Scientist: The target is acyl-coenzyme A thioesterase 13 from Brassicaceae, with this sequence: MFLFILEGLQVIHVGRGIVRCKLTVTHHVLNEDGTLHTAAIGVLMELMGAIAIYSAGGSHTSVDLNYSLYSTAKIQEEIKIEARVVGKRSENLNSAIIEIRREYEEELIATGRLWMSLLKTPFSLNVKHNGVDQVSKL

The starting design is a 64-residue minibinder: MSDLEPLLRALRNILDAIAKASAEADRLMKEEGAPVRVTIRRIDADPDDDPGDPPWPVEVEVLD

A model of the two together, with the target as the first chain:
Amino acid sequence: MFLFILEGLQVIHVGRGIVRCKLTVTHHVLNEDGTLHTAAIGVLMELMGAIAIYSAGGSHTSVDLNYSLYSTAKIQEEIKIEARVVGKRSENLNSAIIEIRREYEEELIATGRLWMSLLKTPFSLNVKHNGVDQVSKL
Amino acid sequence: MSDLEPLLRALRNILDAIAKASAEADRLMKEEGAPVRVTIRRIDADPDDDPGDPPWPVEVEVLD
């Protein structure tokens, strides 16, 4: 399921502290009753929130994730996911809100908030891969 | 991809809690026919603690 979410995401916009994607619901991400699996929604909350926070700078680790599930989606439906950093930027805790909606009906499927803690260790590119997979970084 | 490694690590640390929350959320939404809220919080994060040590507590509740 996780890998199929990554393959299926279409990035619409990435800015500083904001990301918008869409996803077409396929059979790979369905629950047994033919609806979008709530586990897929949970993964989207964490992934999209983390992308938004990282796009505003600094390596972070998750501290708190909460989300509300109002509805779901069916196969072949298109959902929009928007994640946006909220609040004053902090050297300790930063957060993003995440909204998931059906594209055409604007029905809210789920909303969430991710809190992440800033890591003090400097982020660096992996420079120890001499002659191994250098192209995969870009 | 080293550029994706921090994101994958953040997700991997919480994936088990998401899976547990999903199972309970699915059950409650079906049985109660109502919206559900999931809360996943790392227990008392100490700066000296390893981020992946204890399981993340999960709370799932029905919304009105």

Colleague: All structures and outcomes here come from computation, not from experimental measurement.

Scientist: The first mutant is Pro51Ile, at a binder loop position with no lasting contact with the target. What happens?

Colleague: It is predicted to be neutral, so the starting design remains the current lead. The isoleucine finds no stable partner either, which probably explains why exchanging a rigid ring for a branched side chain matters so little.

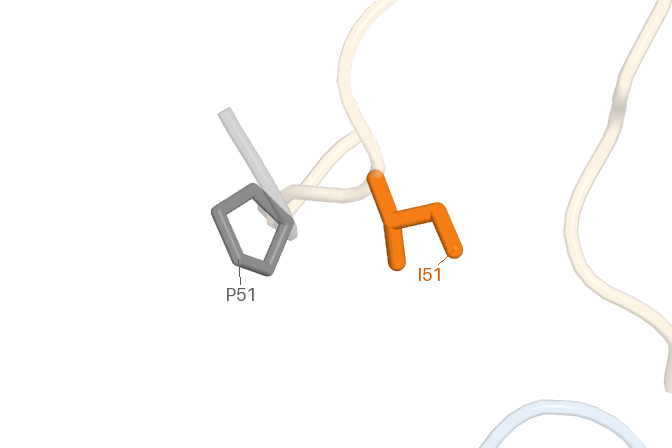
Pro51Ile, with no target residue near enough to draw; close-ups show the old side chain in gray, the new one in orange and any target residues in blue. Throughout, dashed lines are the polar contacts of just the one model drawn; the description keeps to bonds found in a majority of the models.

Scientist: Binder Pro55 is another loop residue that doesn't engage the target. What about Pro55Arg?

Colleague: That comes out ahead in the prediction and becomes the current lead. The new arginine has no steady partner. Elsewhere, binder Arg37 gains a hydrogen bond to target Asn66, while binder Leu7 loses its packing against target Ala50, Ile51 and Tyr54. The benefit may be indirect, as these contacts don't clearly explain it.

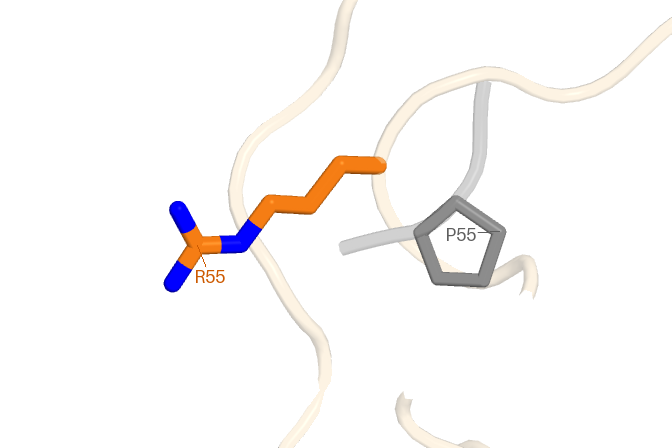
Pro55Arg, with no target residue close enough to be shown.

Scientist: In the binder's helix, Ile14 lies against target Glu46 and Leu65, and Leu15 against target Phe2 and Val43. How does Ile14Ala/Leu15Val fare?

Colleague: Predicted affinity falls sharply. Ala14 keeps only target Glu46, and Val15 has no lasting contact. Binder Ile18 also loses target Leu65, and binder Trp56 loses target Ser62 and Val63. The shorter side chains probably leave this largely hydrophobic surface poorly covered, though I can't divide the cost between them.

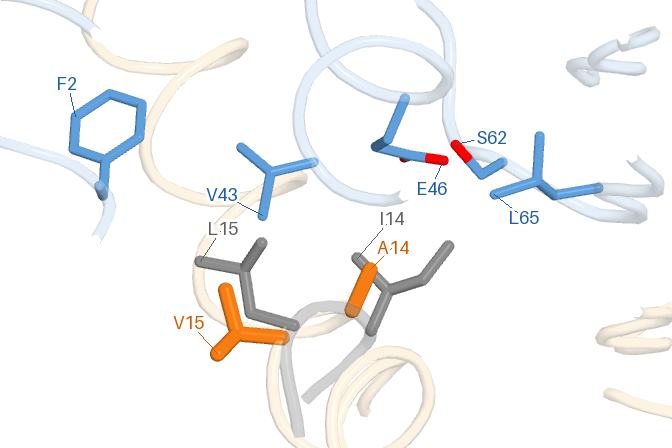
Ile14Ala/Leu15Val with target Phe2, Val43, Glu46, Ser62 and Leu65.

Scientist: On the binder's strand, Arg37 hydrogen-bonds to target Asn66, while Ile40 touches target Leu65 and pairs with its backbone. What does Arg37His/Ile40Met do?

Colleague: It ranks about the same and isn't kept. His37 rests against target Asn66 and Tyr67, hydrogen-bonding to Ser68 and the Tyr67 backbone. Met40 preserves both interactions with target Leu65 and also reaches Tyr67. The strand pairing seems to accommodate both side chains, but added contacts need not mean higher predicted affinity.

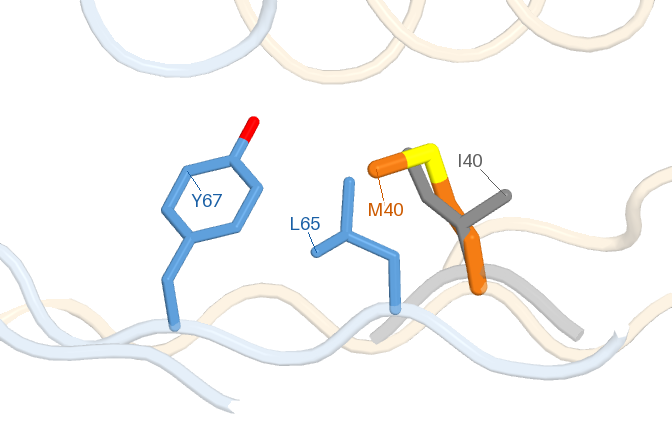
Ile40Met beside target Leu65 and Tyr67.

Scientist: Binder Leu7, in the helix, now has no steady partner, and neither does Pro54 in the loop. What about Leu7Tyr/Pro54Ala?

Colleague: The pair is expected to enhance affinity, and joins Pro55Arg in the current lead. Tyr7 settles against target Thr61 and Leu119, while Ala54 stays unengaged and binder Leu11 loses target Phe2. The larger aromatic ring plausibly reaches surface that leucine misses, but the loop mutation could contribute too.

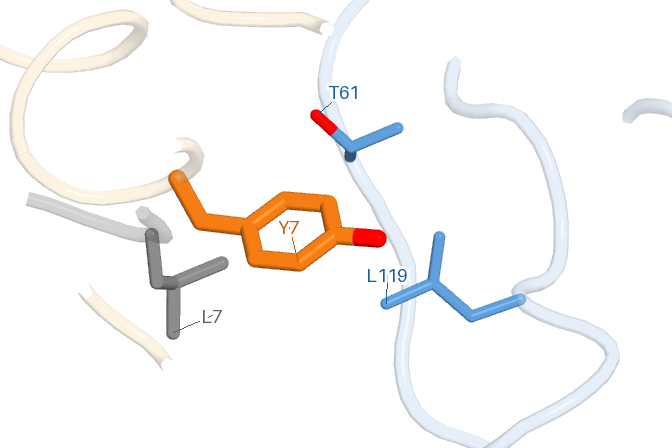
Leu7Tyr near target Thr61 and Leu119, with the old binder laid onto the new pose.

Scientist: Binder Asp3, in the N-terminal loop, only grazes target Gln134, and Met29 in the helix leans on target Leu69. How does Asp3Leu/Met29Thr compare?

Colleague: Predicted affinity is essentially unchanged, and the current lead stays. Leu3 brushes target Phe123, and Thr29 has no stable contact. Binder Leu63 picks up target Tyr70, while binder Ser22 loses hydrogen bonds to target His37 and Thr38. Either the lost interactions contribute little, or the gains offset them.

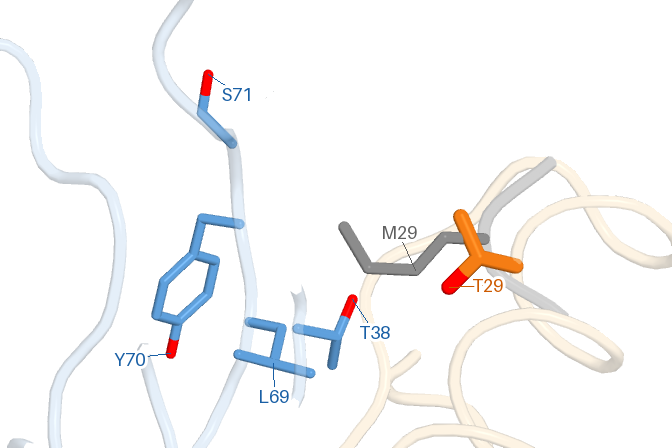
Met29Thr with target Thr38, Leu69, Tyr70 and Ser71.

Scientist: The binder's strand pairs backbone to backbone with the target, Val38 with target Tyr67 and Ile40 with target Leu65. Val38 also nestles against that tyrosine. What follows from Val38Asp/Ile40Thr?

Colleague: The mutant ranks far worse. The prediction can't place the binder reliably, so there are no new contacts to interpret. Burying a charge and a hydroxyl beside hydrophobic target residues would be costly, and aspartate is a poor strand former. Either mutation might upset the pairing.

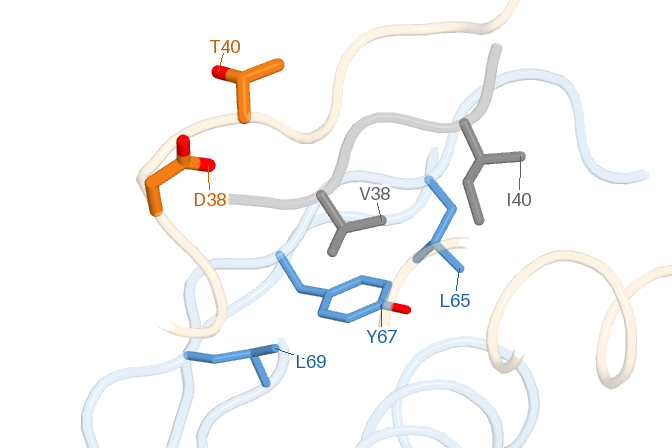
Val38Asp/Ile40Thr laid onto the earlier design's pose, with target Leu65, Tyr67 and Leu69.

Scientist: Back at the binder's N-terminus, Ser2 has no regular partner and Asp3 just skims target Gln134. Does Ser2Asp/Asp3Asn matter?

Colleague: It comes out level in the prediction and is set aside. Neither new residue holds a contact with the target. Moving the negative charge along by one position probably means little in a segment so loosely involved.

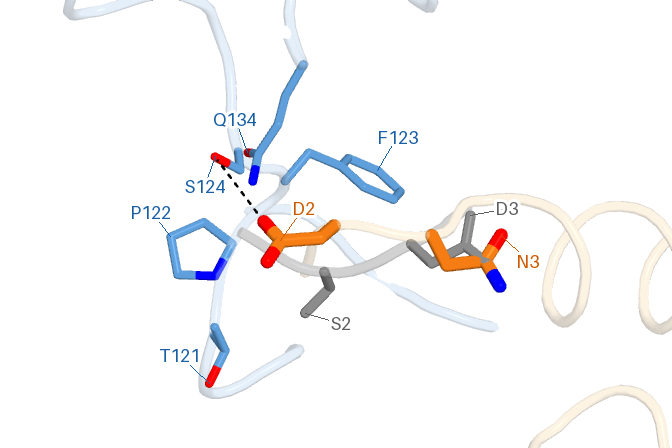
Ser2Asp/Asp3Asn with target Thr121, Pro122, Phe123, Ser124 and Gln134.

Scientist: In the current lead, binder Arg37 hydrogen-bonds to target Ser68, next to where Val38 meets target Tyr67. What happens with Arg37Phe/Val38Phe?

Colleague: It is predicted to be strongly deleterious. Phe37 contacts target Asn66 and Tyr67, and Phe38 keeps the backbone pairing while touching target Thr38, Tyr67 and Leu69. Binder Ser22 loses its bonds to target His37 and Thr38, but that also happens in the neutral Asp3Leu/Met29Thr mutant. A bulky ring at binder position 38 may crowd the interface, although the contacts don't establish that or single out either mutation.

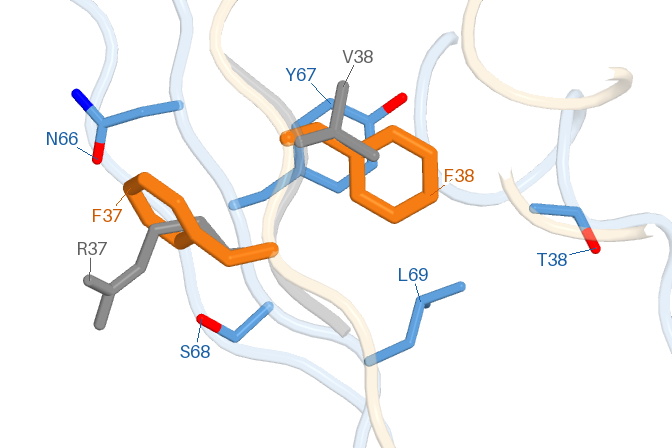
Arg37Phe/Val38Phe among target Thr38, Asn66, Tyr67, Ser68 and Leu69.

Scientist: Asp26, in the binder's helix, hydrogen-bonds to target Asn31 and Thr38 and sits against that threonine. What about Asp26Glu?

Colleague: The ranking hardly moves, so aspartate stays. Glutamate keeps those interactions and adds hydrogen bonds to target His37 and the Thr38 backbone. The cost of ordering a longer side chain and stripping away its water may cancel the gain.

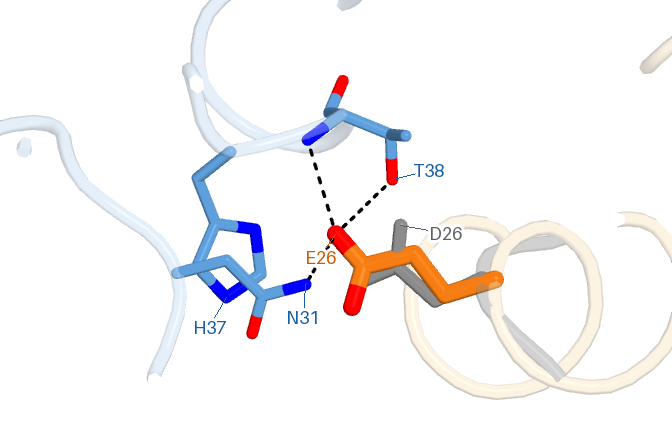
Asp26Glu with target Asn31, His37 and Thr38.

Scientist: Binder Val36, in the strand, meets target Leu69, and Arg42, in the following loop, meets target Val63, each through packing and backbone hydrogen bonding. How does Val36Glu/Arg42Ala do?

Colleague: It is expected to reduce affinity greatly, and no dependable binding arrangement emerges. These positions lie at opposite ends of the paired segment. A charge beside target Leu69 could loosen one end, and a truncated side chain the other, but their effects aren't separated here.

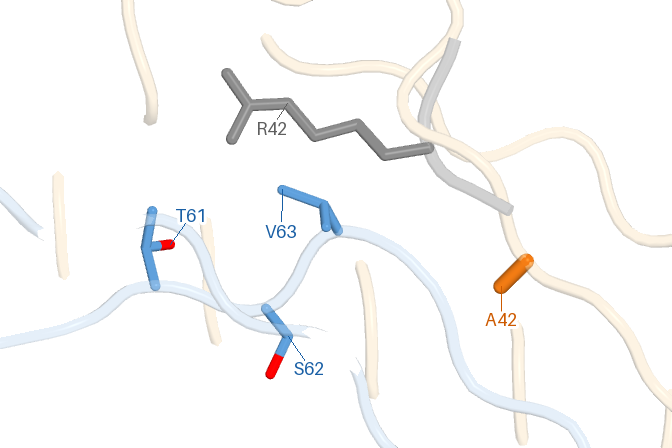
Arg42Ala laid onto the earlier design's pose, with target Thr61, Ser62 and Val63.

Scientist: Ile18, midway along the binder's helix, fits against target Ala39, Gly42, Val43 and Leu65. What does Ile18Gly do?

Colleague: It comes out far behind in the prediction. Gly18 makes only glancing contact with target Tyr67, and binder Ser22 loses hydrogen bonds to target His37, Thr38 and the Ala39 backbone. Packing gained elsewhere doesn't compensate. The target's small alanine and glycine likely leave a hollow that isoleucine fills. Removing the side chain would empty it and could also destabilize the binder's helix.

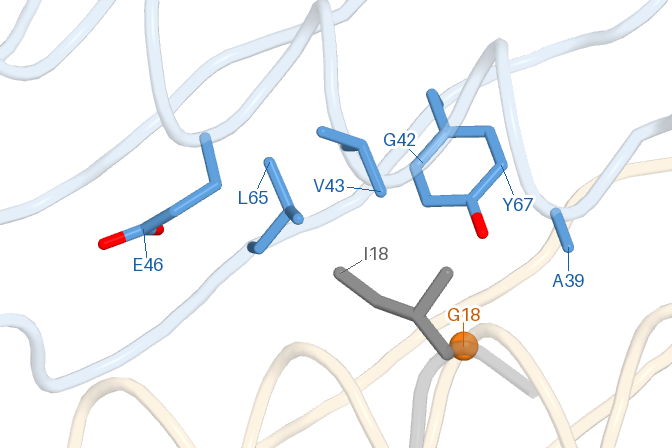
Ile18Gly with target Ala39, Gly42, Val43, Glu46, Leu65 and Tyr67.

Scientist: In the binder's loop, Ala45 has no persistent contact and Pro51 now grazes target Thr61. What about Ala45Leu/Pro51Ile?

Colleague: Predicted affinity rises, and both mutations enter the current lead. Leu45 remains unengaged and Ile51 still only grazes target Thr61, so the contacts offer no explanation. Pro51Ile alone is predicted to be neutral in the starting design, which hints at a role for Leu45 or the combination, but the background has changed since then.

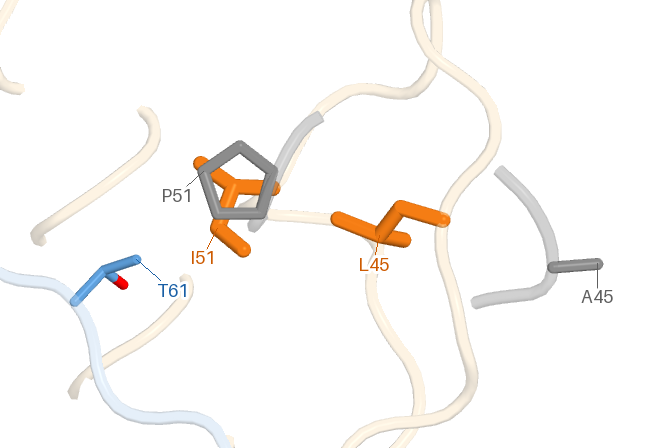
Ala45Leu/Pro51Ile with target Thr61.

Scientist: Binder Asp26 still bonds to target Asn31 and Thr38, while Arg37 now only brushes target Tyr67 and Ser68. How does Asp26Lys/Arg37His rank?

Colleague: About level with the current lead, which is retained. Lys26 gives up those hydrogen bonds, lies against target Asn31 and forms a salt bridge with target Glu32. His37 again bonds to target Ser68 and the Tyr67 backbone. This polar patch seems to offer partners for either charge, though one mutation could be masking the other.

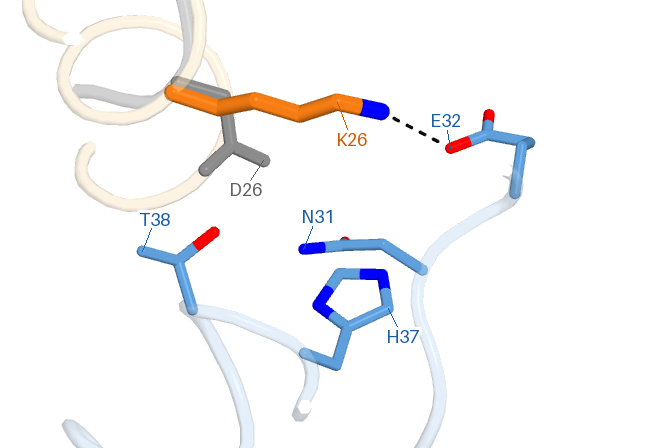
Asp26Lys with target Asn31, Glu32, His37 and Thr38.

Scientist: Binder Arg42 rests on target Val63 and pairs with its backbone. What is the effect of Arg42Met?

Colleague: It ranks worse, so arginine stays. Methionine keeps both interactions, leaving the drop unexplained locally. Farther away, binder Ser22 loses packing with target Thr38, and binder Lys30 gains a salt bridge to target Asp33. Arginine's charged, water-friendly tip may suit this end of the pairing better than a nonpolar one.

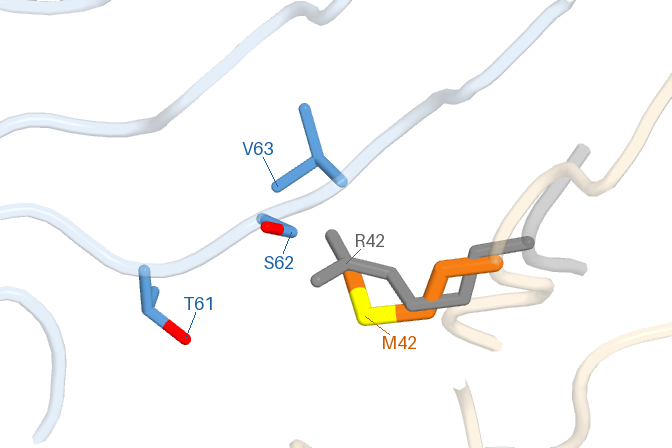
Arg42Met beside target Thr61, Ser62 and Val63.

Scientist: What about Asp26Ser, at the helix position that bonds to target Asn31 and Thr38?

Colleague: It is predicted to be neutral and isn't carried forward. Serine keeps only a hydrogen bond to target Thr38. Together with the glutamate and lysine mutants, this suggests that binder position 26 needs neither a negative charge nor a particular length.

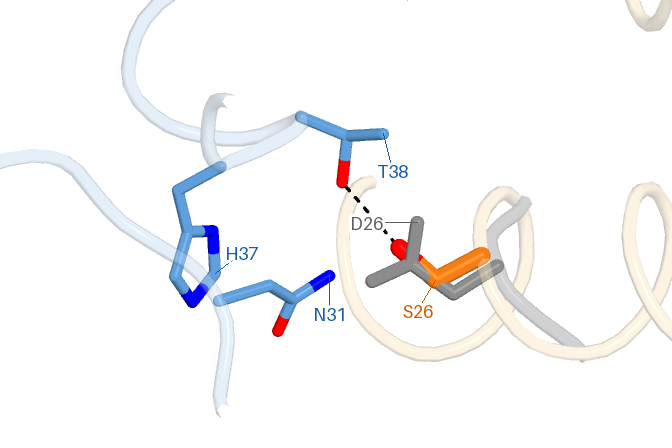
Asp26Ser with target Asn31, His37 and Thr38.

Scientist: Binder Ser2 now skims target Pro122 and Phe123, and Tyr7 lies against target Leu119. How does Ser2Thr/Tyr7Gln turn out?

Colleague: Predicted affinity holds steady, leaving the current lead in place. Thr2 has no lasting partner, and Gln7 only just reaches target Leu119. The aromatic ring therefore looks dispensable here, a reason for caution in crediting tyrosine with the earlier Leu7Tyr/Pro54Ala gain.

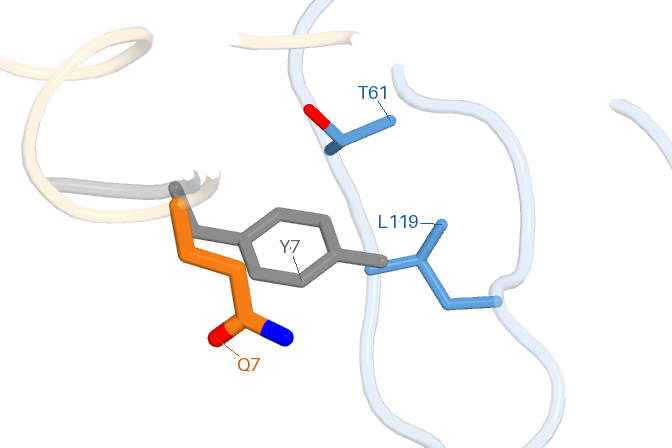
Tyr7Gln with target Thr61 and Leu119.

Scientist: On the binder's strand, Arg37 lightly touches target Tyr67 and Ser68, and Val38 packs and pairs with that tyrosine. What does Arg37Tyr/Val38Leu give?

Colleague: It ranks much the same and isn't adopted. Tyr37 hydrogen-bonds to target Asn66 and lies along Asn66 to Ser68. Leu38 keeps the backbone pairing and contacts target Tyr67 and Leu69, while binder Ser22 loses bonds to target His37 and Thr38. Since an aromatic residue is tolerated at binder position 37, the Arg37Phe/Val38Phe penalty more plausibly comes from Phe38, though no mutant isolates it.

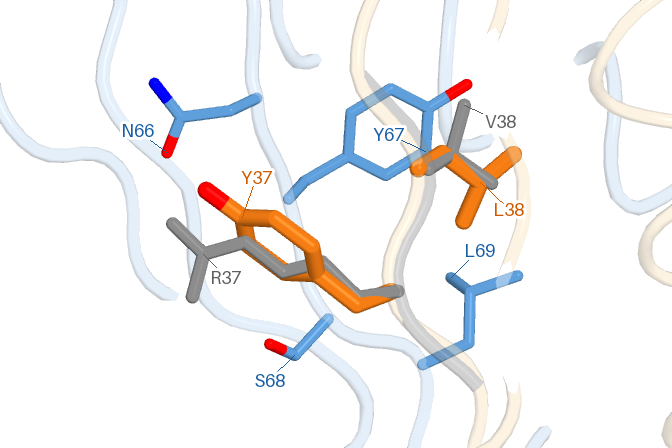
Arg37Tyr/Val38Leu along target Asn66, Tyr67, Ser68 and Leu69.

Scientist: Which design ranks best overall?

Colleague: The one carrying Leu7Tyr/Ala45Leu/Pro51Ile/Pro54Ala/Pro55Arg. It ranks far better than the start, and its interface is predicted with confidence. Its sequence is: MSDLEPYLRALRNILDAIAKASAEADRLMKEEGAPVRVTIRRIDLDPDDDIGDARWPVEVEVLD

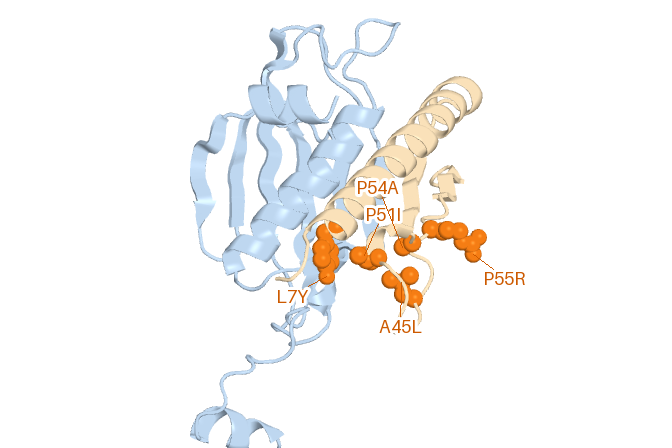
The whole final complex, with the target in pale blue, the binder in pale orange and side chains that differ from the start as orange spheres.

Scientist: So what does this target want from a binder?

Colleague: The predictions favor a strand and a helix working together. Binder Val36, Val38, Ile40 and Arg42 pair with the backbones of target Leu69, Tyr67, Leu65 and Val63, while binder Arg41 forms a salt bridge with target Asp64. Moderately sized hydrophobic side chains appear to suit binder positions 36, 38 and 40, and arginine is preferred over methionine at 42.

On the binder's helix, they favor substantial aliphatic side chains at 14, 15 and, most clearly, 18, covering target Phe2, Leu65 and the helix face from Ala39 to Glu46. Binder Ser22 and Asp26 meet the polar patch around target Thr38, although individual hydrogen bonds there seem expendable. Binder positions 26 and 37 and the N-terminus accept varied residues.

The changes to avoid, going by the predictions, are shrinking the helix's hydrophobic anchors, putting acidic or polar groups on the strand's hydrophobic face, and probably placing a ring at binder position 38. Every predicted gain leaves those core residues alone and includes replacing a loop proline, though that isn't always sufficient and direct contacts don't explain why it might help.